# Side-chain changes in a minibinder against an Anopheles cruzii dehydratase

A histidine at the entrance to a hydrophobic strand marks this site on the ATP-dependent (S)-NAD(P)H-hydrate dehydratase of Anopheles cruzii, the target of a 64-residue minibinder. All structures and outcomes here come from computation, not from binding measurements.

Target sequence: MSSENKSPLLERARNIVPHLETDRHKGQAGRIGIVGGSLEYTGAPYFAAISALKVGADLVHVFCPQAAAQVIKSYSPELIVHPLLDSNNAIMQIEPWLERLHVLVIGPGLGRDRLILQTVAELIRICR

Starting binder: MPVILVDEDGRVVAIKDGDELVVFEDGARLSFDFPDGDIVIIRVYDDDGRLIAVFAFPRRRRRR

A model of the two together, with the target as the first chain:
Amino acid sequence: MSSENKSPLLERARNIVPHLETDRHKGQAGRIGIVGGSLEYTGAPYFAAISALKVGADLVHVFCPQAAAQVIKSYSPELIVHPLLDSNNAIMQIEPWLERLHVLVIGPGLGRDRLILQTVAELIRICR
Amino acid sequence: MPVILVDEDGRVVAIKDGDELVVFEDGARLSFDFPDGDIVIIRVYDDDGRLIAVFAFPRRRRRR
Repeated sequence: MSSENKSPLLERARNIVPHLETDRHKGQAGRIGIVGGSLEYTGAPYFAAISALKVGADLVHVFCPQAAAQVIKSYSPELIVHPLLDSNNAIMQIEPWLERLHVLVIGPGLGRDRLILQTVAELIRICR
Repeated sequence: MPVILVDEDGRVVAIKDGDELVVFEDGARLSFDFPDGDIVIIRVYDDDGRLIAVFAFPRRRRRR
């Protein structure tokens, strides 16, 4: 019985295309991170990233599993793609990047892989 | 740094900043704004497009 300890958000996944609506005034050096993507769902994190670029973000980082990375990277050269969600030291490798971000978006195309969701839950916990 | 949680339909279900958590039971849509200075503004809208909340967060990072 023991394993249902999670945010309700992390238990849902499937064909997600997040819609981030934006109103651009003049943003300077906005840095947004997106935690998402899976082998099956590479488009959702891209649509989230493109929405962020339209609001004047200077840099959009995508943190995804390794299997999704090349496809997501191929969508636009303006994305900085980190295939780190399923790495052995995911938290340690991702955390330094979080210090440079202004906003983190978690969920687009994330799927239901248990190990990835555990990593994502830890990322949520360590963000201050 | 605000963390935005998105469900499988692409709707925003929560915003977390540090120990604070705001949950949107019906989902929400956001816009971001990065005005000059050290502030990130997040505007939250319901399904009817009504503005239901505005958050302002410091850009964490550096001293100015």

Initially, binder Pro2, Ile4 and Val6 pair through their backbones with the target strand at Leu104 and Ile106, while binder Met1, Phe34, Val40 and Arg59 surround target His102. Each candidate is made from, and compared with, the best design so far, called the reference.

## 1. P2Y, K16M, F32N

Binder Pro2 pairs with target Leu104, Lys16 hydrogen-bonds to the backbone of target Ile124 and Cys127, and Phe32 rests against target Ile32 and Val103. In the complex, the variant is predicted to be strongly affinity-reducing. No reliable pose emerges. Placing polar asparagine on a hydrophobic patch is one possible cause.

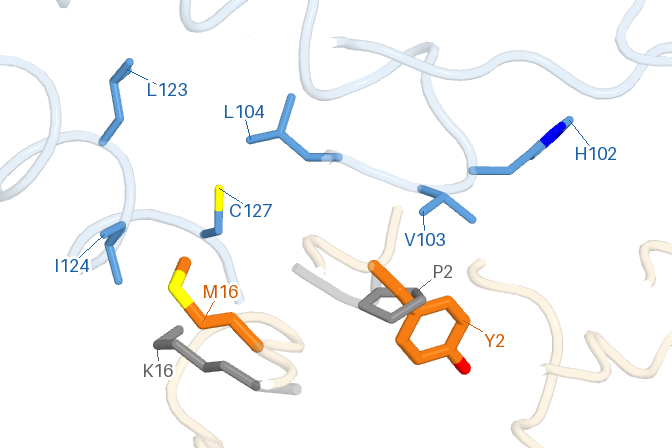
P2Y and K16M are laid onto the reference pose near target Leu104, Ile124 and Cys127, with old side chains gray, new ones orange and target residues blue. The close-ups each come from a single predicted structure, whose polar contacts are dashed; the text follows the consensus of the predictions, so the two can differ.

## 2. I4F, R29L, F34N

Binder Ile4 touches target Val103 and Val105, and Arg29 has no steady partner. Binder Phe34, in a loop, contacts target Gly27, Gln28, Gly30, Ile32 and His102. The candidate is likely a poorer binder than the reference. It adopts a different pose, in which Phe4 keeps the strand contacts but Asn34 meets target Val55, suggesting that the loop has lost an aromatic anchor.

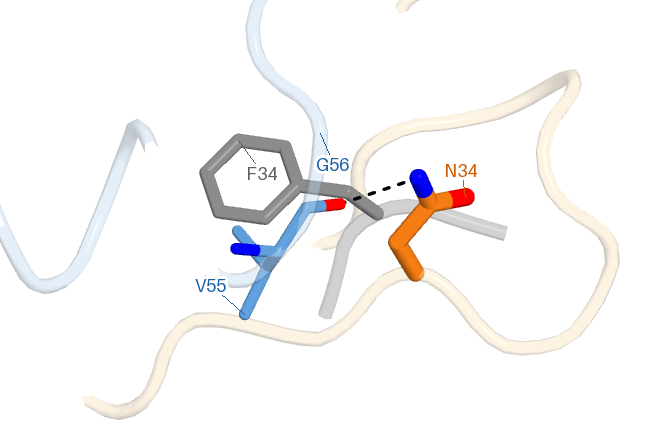
F34N appears near target Val55 and Gly56, with the old binder laid onto the new pose.

## 3. I4Y, V13S, F32H

Binder Ile4 and Phe32 share target Val103, while Val13 makes no lasting contact. The variant behaves in the model as a severely compromised binder. Its placement is uncertain, perhaps because tyrosine and histidine bring polar groups to a nonpolar surface.

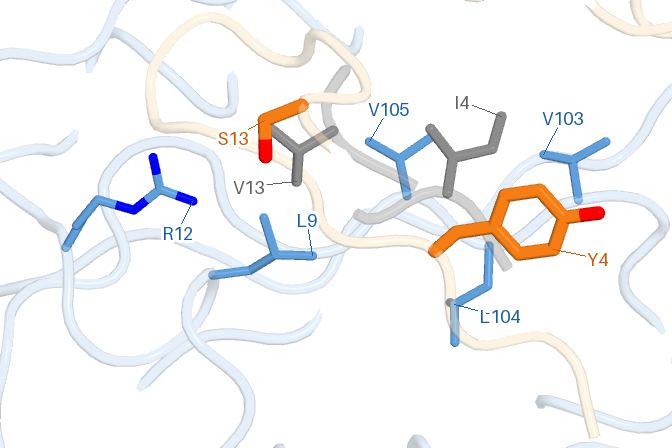
I4Y and V13S are laid onto the reference pose near target Leu9, Arg12, Val103 and Val105.

## 4. R29S, L30R, R60Y

On the binder's fourth strand, Arg29 is free of the target and Leu30 grazes target Leu20; in its tail, Arg60 bonds to the backbone of target Arg128. Against the reference, the candidate likely loses on binding. The pose shifts, Arg30 brushes target Ala48 and Val105, and Ser29 and Tyr60 find no partner. Extra packing by binder Phe32 and Ile39 apparently cannot offset the relocated charge or the missing hydrogen bond.

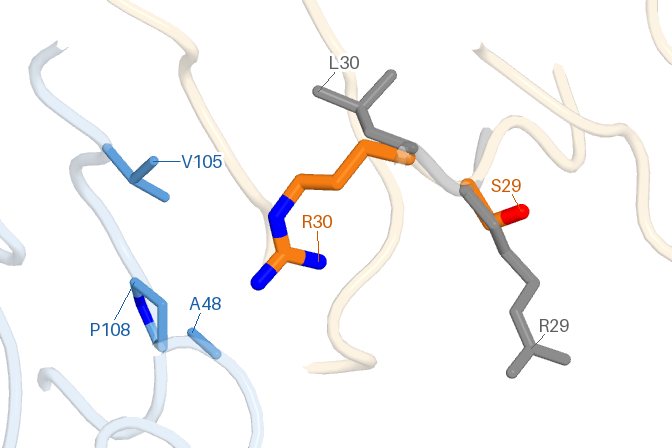
L30R and R29S appear near target Ala48, Val105 and Pro108, with the old binder laid onto the new pose.

## 5. K16T, L30Q

Binder Lys16 reaches from the second strand to target Ile124 and Cys127, and Leu30 lightly touches target Leu20. The expected effect on binding is to weaken it. In a shifted pose, neither new residue holds a contact, although binder Val6 and Phe57 gain some. Threonine is probably too short to reproduce lysine's hydrogen bonds, but the polar Gln30 may also contribute.

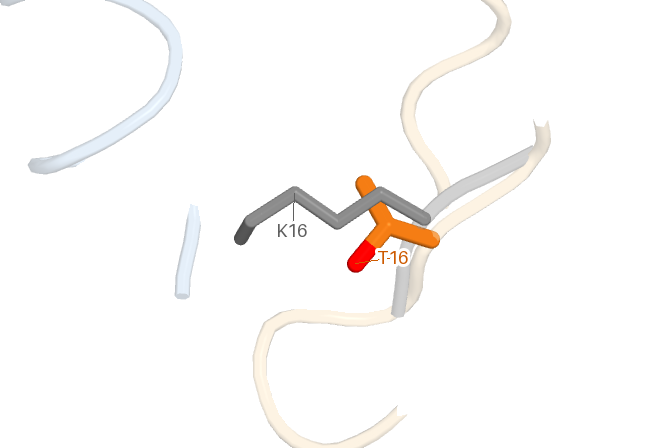
K16T is shown with the old binder laid onto the new pose and no target residue close enough to draw.

## 6. P2M, R29S, F32Y

Binder Pro2 pairs with target Leu104, Arg29 is unengaged, and Phe32 covers target Ile32 and Val103. These changes are predicted to reduce affinity sharply. The model settles on no dependable pose. Either losing proline's rigidity or burying a tyrosine hydroxyl could be responsible.

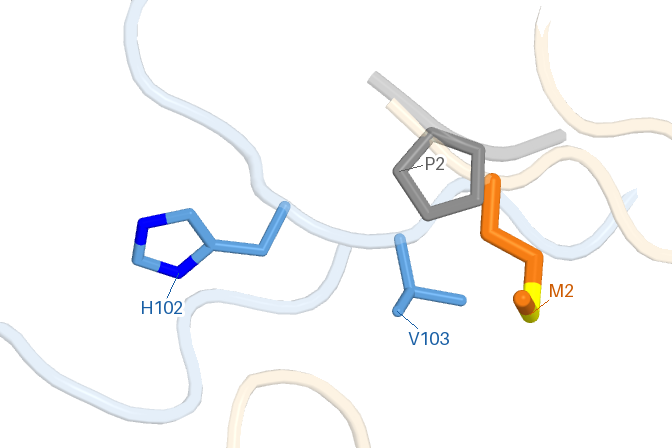
P2M is shown beside target His102 and Val103.

## 7. V3Y, S31Y

Binder Val3, on the first strand, sits against target Ile106 and Cys127, whereas Ser31 has no steady partner. This is likely a far poorer binder than the reference. It cannot be placed with confidence, and tyrosine may be too large for the space that valine fills.

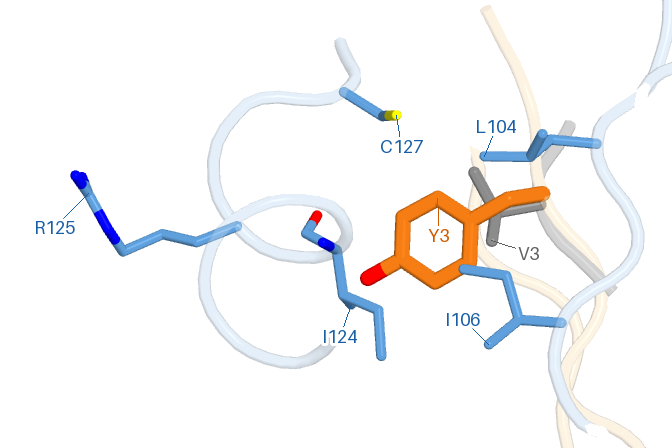
V3Y is laid onto the reference pose near target Ile106, Ile124 and Cys127.

## 8. L30V, S31E, R62L

Binder Leu30 skims target Leu20, and neither Ser31 nor the tail residue Arg62 holds a contact. The variant is modelled as a greatly improved binder and becomes the reference, carrying all three changes forward.

The pose shifts, and Leu62 lies against target Arg100, while Val30 and Glu31 have no steady partners. Binder Phe32 gains target Val105, and Arg59 bonds to the backbone of target Ala29. Leucine plausibly replaces repulsion between arginines with nonpolar packing, though its effect is not isolated.

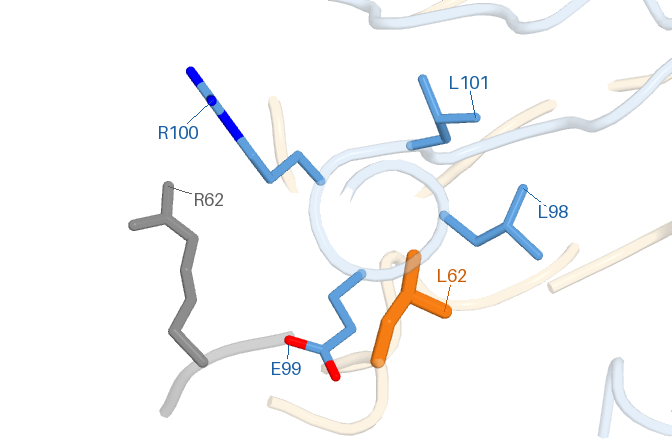
R62L appears near target Arg100 and Leu101, with the old binder laid onto the new pose.

## 9. P2D, D33Q, R59V

Binder Pro2 pairs with target Leu104, Asp33 brushes target Val55, and Arg59 engages target Ala29 and His102. Against the reference, the candidate is expected to lose heavily on binding. No clear pose results. Aspartate would put charge beside a hydrophobic strand, and valine cannot form side-chain hydrogen bonds; either may matter.

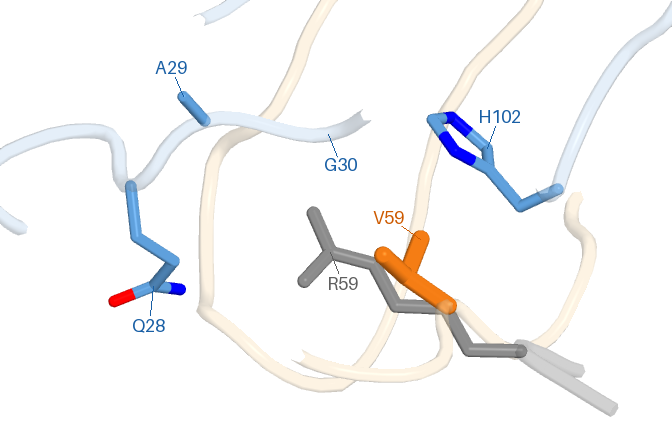
R59V is shown with target Gln28, Ala29, Gly30 and His102.

## 10. P2F, E8A, F34Y

Binder Pro2 pairs with target Leu104, Glu8 forms a salt bridge with target Arg112, and Phe34 nestles among target Gly30, Ile32, Gly56 and Ala57. The computed effect is to weaken binding greatly. With the pose unresolved, the missing proline, the lost ion pair and a hydroxyl in a tight pocket all remain possible causes.

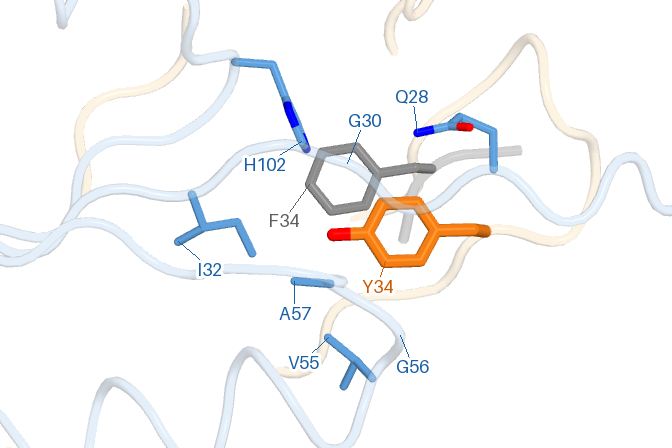
F34Y is shown among target Gly30, Ile32, Gly56 and Ala57.

## 11. V6I, D19S, E20Y

Binder Val6 pairs with target Ile106 and touches target Pro108. Binder Asp19 is unengaged, and Glu20 skims target Ser7, Pro8 and Leu9. In the complex, the variant is predicted to be strongly affinity-reducing. It yields no trustworthy pose, and the earlier contacts do not explain so large a loss.

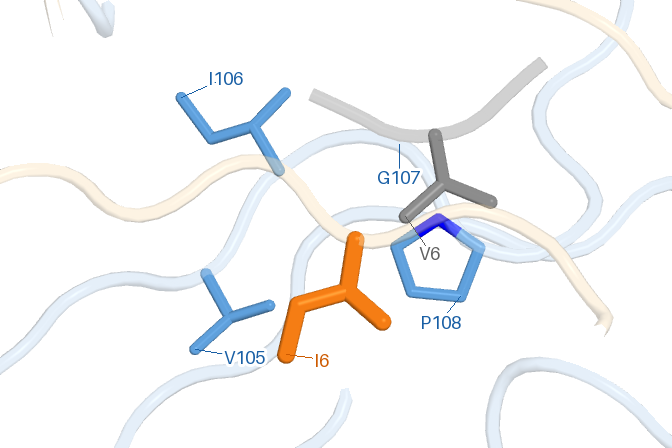
V6I is shown beside target Val105, Ile106, Gly107 and Pro108.

## 12. I4G, F55A

Binder Ile4 lies within the paired strand against target Val103 and Val105, and Phe55 touches Leu10 on a target helix. The candidate is likely a much poorer binder than the reference. Its position is undefined. Both changes remove hydrophobic surface, and flexible glycine may also loosen the strand.

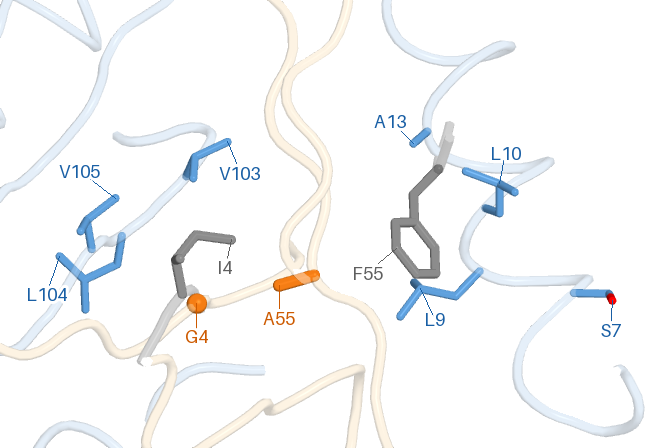
I4G and F55A are shown with target Leu9, Leu10, Val103 and Val105.

## 13. L5Q, D19E

Binder Leu5 contacts target Ile106 and Ile124, while the loop residue Asp19 has no partner. The variant behaves in the model as a badly compromised binder. No reliable pose is found. An amide between two isoleucines seems a likelier cause than the conservative loop change.

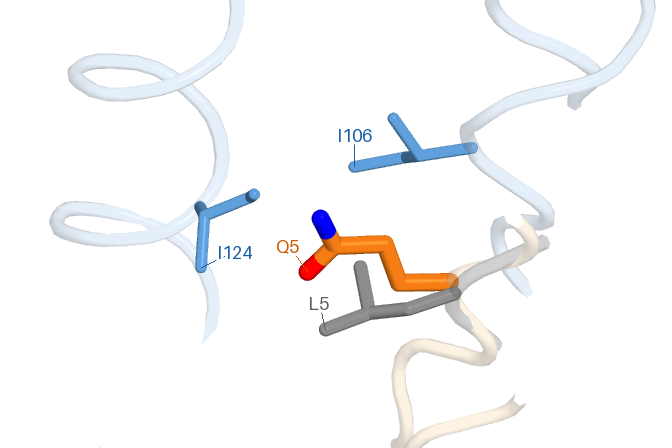
L5Q is shown with target Ile106 and Ile124.

## 14. L5I, F24Y, I41L

Binder Leu5 spans target Ile106 and Ile124, Phe24 makes no steady contact, and Ile41 touches target Leu20. Against the reference, the candidate likely loses on binding. Ile5 retains only target Ile124, and Tyr24 and Leu41 are unengaged, although binder Val6 gains target Gly107. Side-chain shape appears to matter even when size and hydrophobicity are preserved.

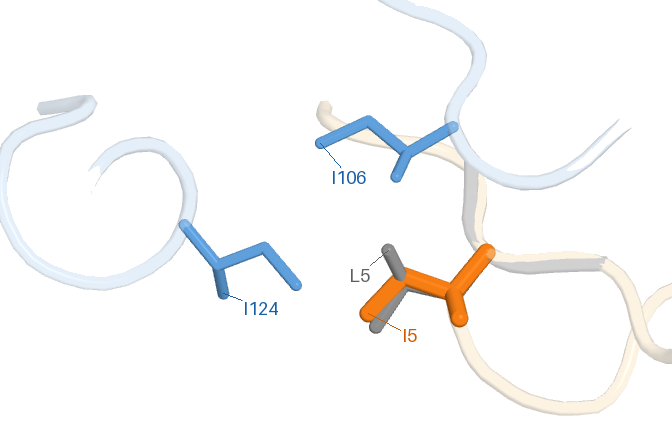
L5I appears near target Ile106 and Ile124, with the old binder laid onto the new pose.

## 15. I4V, D7N, V40F

Binder Ile4 touches target Val103 and Val105, Asp7 has no partner, and Val40, on the fifth strand, only just reaches target His102 and Val103. The predicted effect is to strengthen binding, and all three changes enter the reference.

Phe40 now packs against both of those target residues. Val4 keeps the strand pairing but gives up target Val103, which binder Pro2 picks up, and Asn7 remains free. Binder Met1 and Gly18 also gain contacts, while Phe34 and Arg59 lose some. The larger ring plausibly fills a gap, though it cannot be credited alone.

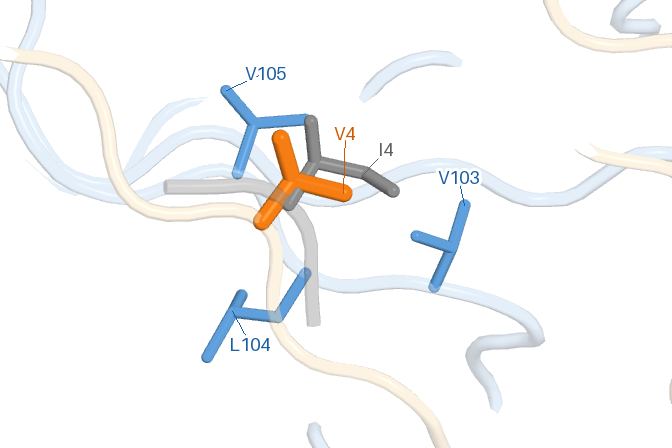
I4V is shown beside target Val103, Leu104 and Val105.

## 16. V6Y, D33L

Binder Val6 pairs with target Ile106 and touches target Gly107 and Pro108, and Asp33 forms a salt bridge with target Arg24. In the complex, the variant is predicted to be affinity-enhancing, and both changes are kept.

Tyr6 preserves valine's contacts and extends to target Ala48 and Val105. Leu33 merely brushes target Lys54 and Val55, but binder Glu31 now meets target Lys54, and Phe32 gains packing and a backbone hydrogen bond with target Ala52. The broader fit seems to outweigh the lost salt bridge.

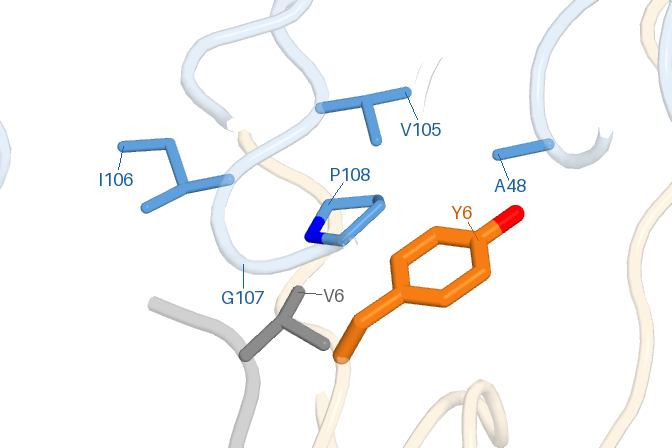
V6Y is shown with target Ala48, Val105, Gly107 and Pro108.

## 17. E20M, L62Q

Binder Glu20 grazes target Leu9, and Leu62 now sits among target Arg31, Arg100, Leu101 and His102. This is likely a poorer binder than the reference. Met20 holds no contact, Gln62 only skims target Arg31, and binder Lys16, Phe34 and Arg60 lose interactions. The pattern suggests that leucine helps pin down the tail.

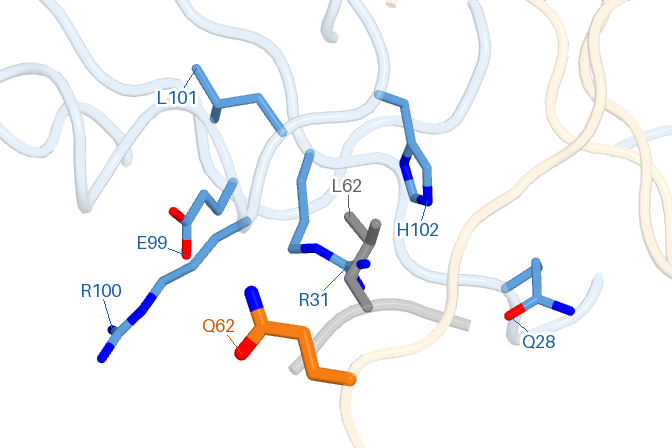
L62Q is shown among target Arg31, Arg100, Leu101 and His102.

## 18. F32Y, R60E

Binder Phe32 contacts target Ile32, Ala52, Leu53, Val103 and Val105, with backbone bonds to target Ala52 and Lys54. Binder Arg60 hydrogen-bonds to target Leu101 and His102. The variant is modelled as a compromised binder. Tyr32 loses target Leu53 and the backbone bonds, and Glu60 scarcely reaches target His102. The hydroxyl may unseat the ring, while glutamate lacks arginine's side-chain donors.

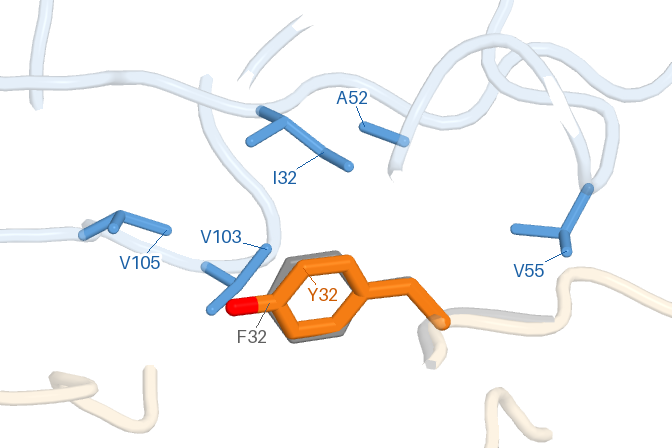
F32Y appears near target Ile32, Ala52, Val103 and Val105, with the old binder laid onto the new pose.

## 19. V4I, A56E

Binder Val4 pairs with the target strand and touches target Val105, and Ala56 brushes target Ile16. Against the reference, the candidate likely ties on binding, and neither change is kept. Ile4 regains target Val103, and Glu56 has no partner. Elsewhere, binder Asp36 gains packing while Ile39 and Phe55 lose some. Position 4 appears to accept either branched residue.

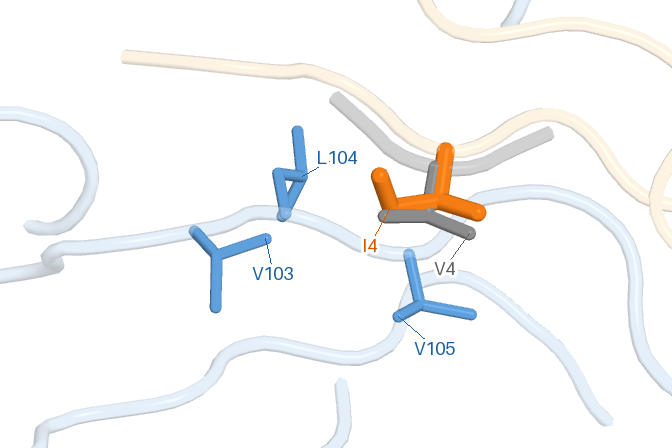
V4I is shown beside target Val103, Leu104 and Val105.

## The final design and what the predictions favor

Candidate 16 is the best overall, with a confidently modelled interface and far better predicted binding than the start. It carries I4V, V6Y, D7N, L30V, S31E, D33L, V40F and R62L.

Final binder: MPVVLYNEDGRVVAIKDGDELVVFEDGARVEFLFPDGDIFIIRVYDDDGRLIAVFAFPRRRLRR

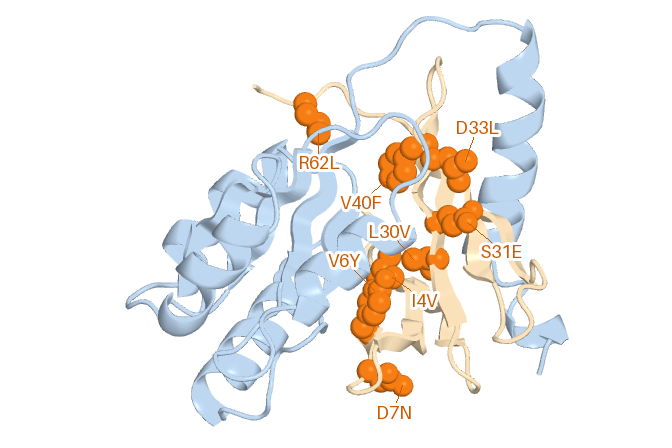
The final complex shows the target in pale blue and the binder in pale orange, with side chains that differ from the start as orange spheres.

The predictions favor a binder strand that pairs with target Leu104 and Ile106 and is hydrophobic on both faces: Pro2, Val3, valine or isoleucine at position 4, Leu5 and Tyr6. Beside it, binder Phe32, Phe34 and Phe40 cover the surface around target Ile32, His102 and Val103, and binder Leu62 holds the tail near target Arg100.

Favored charges lie at the rim. Binder Glu8 and Glu31 form salt bridges with target Arg112 and Lys54, respectively, and binder Lys16, Arg59 and Arg60 hydrogen-bond to the target backbone.

Because changes always come in groups, preferences at single positions remain inferences. With that limit, the predictions argue against replacing binder Pro2, crowding position 3, putting glycine or an aromatic ring at position 4, removing the basic side chains at 16, 59 and 60, or adding polar groups at 5, 32, 34 and 62, even one as small as a hydroxyl on either phenylalanine.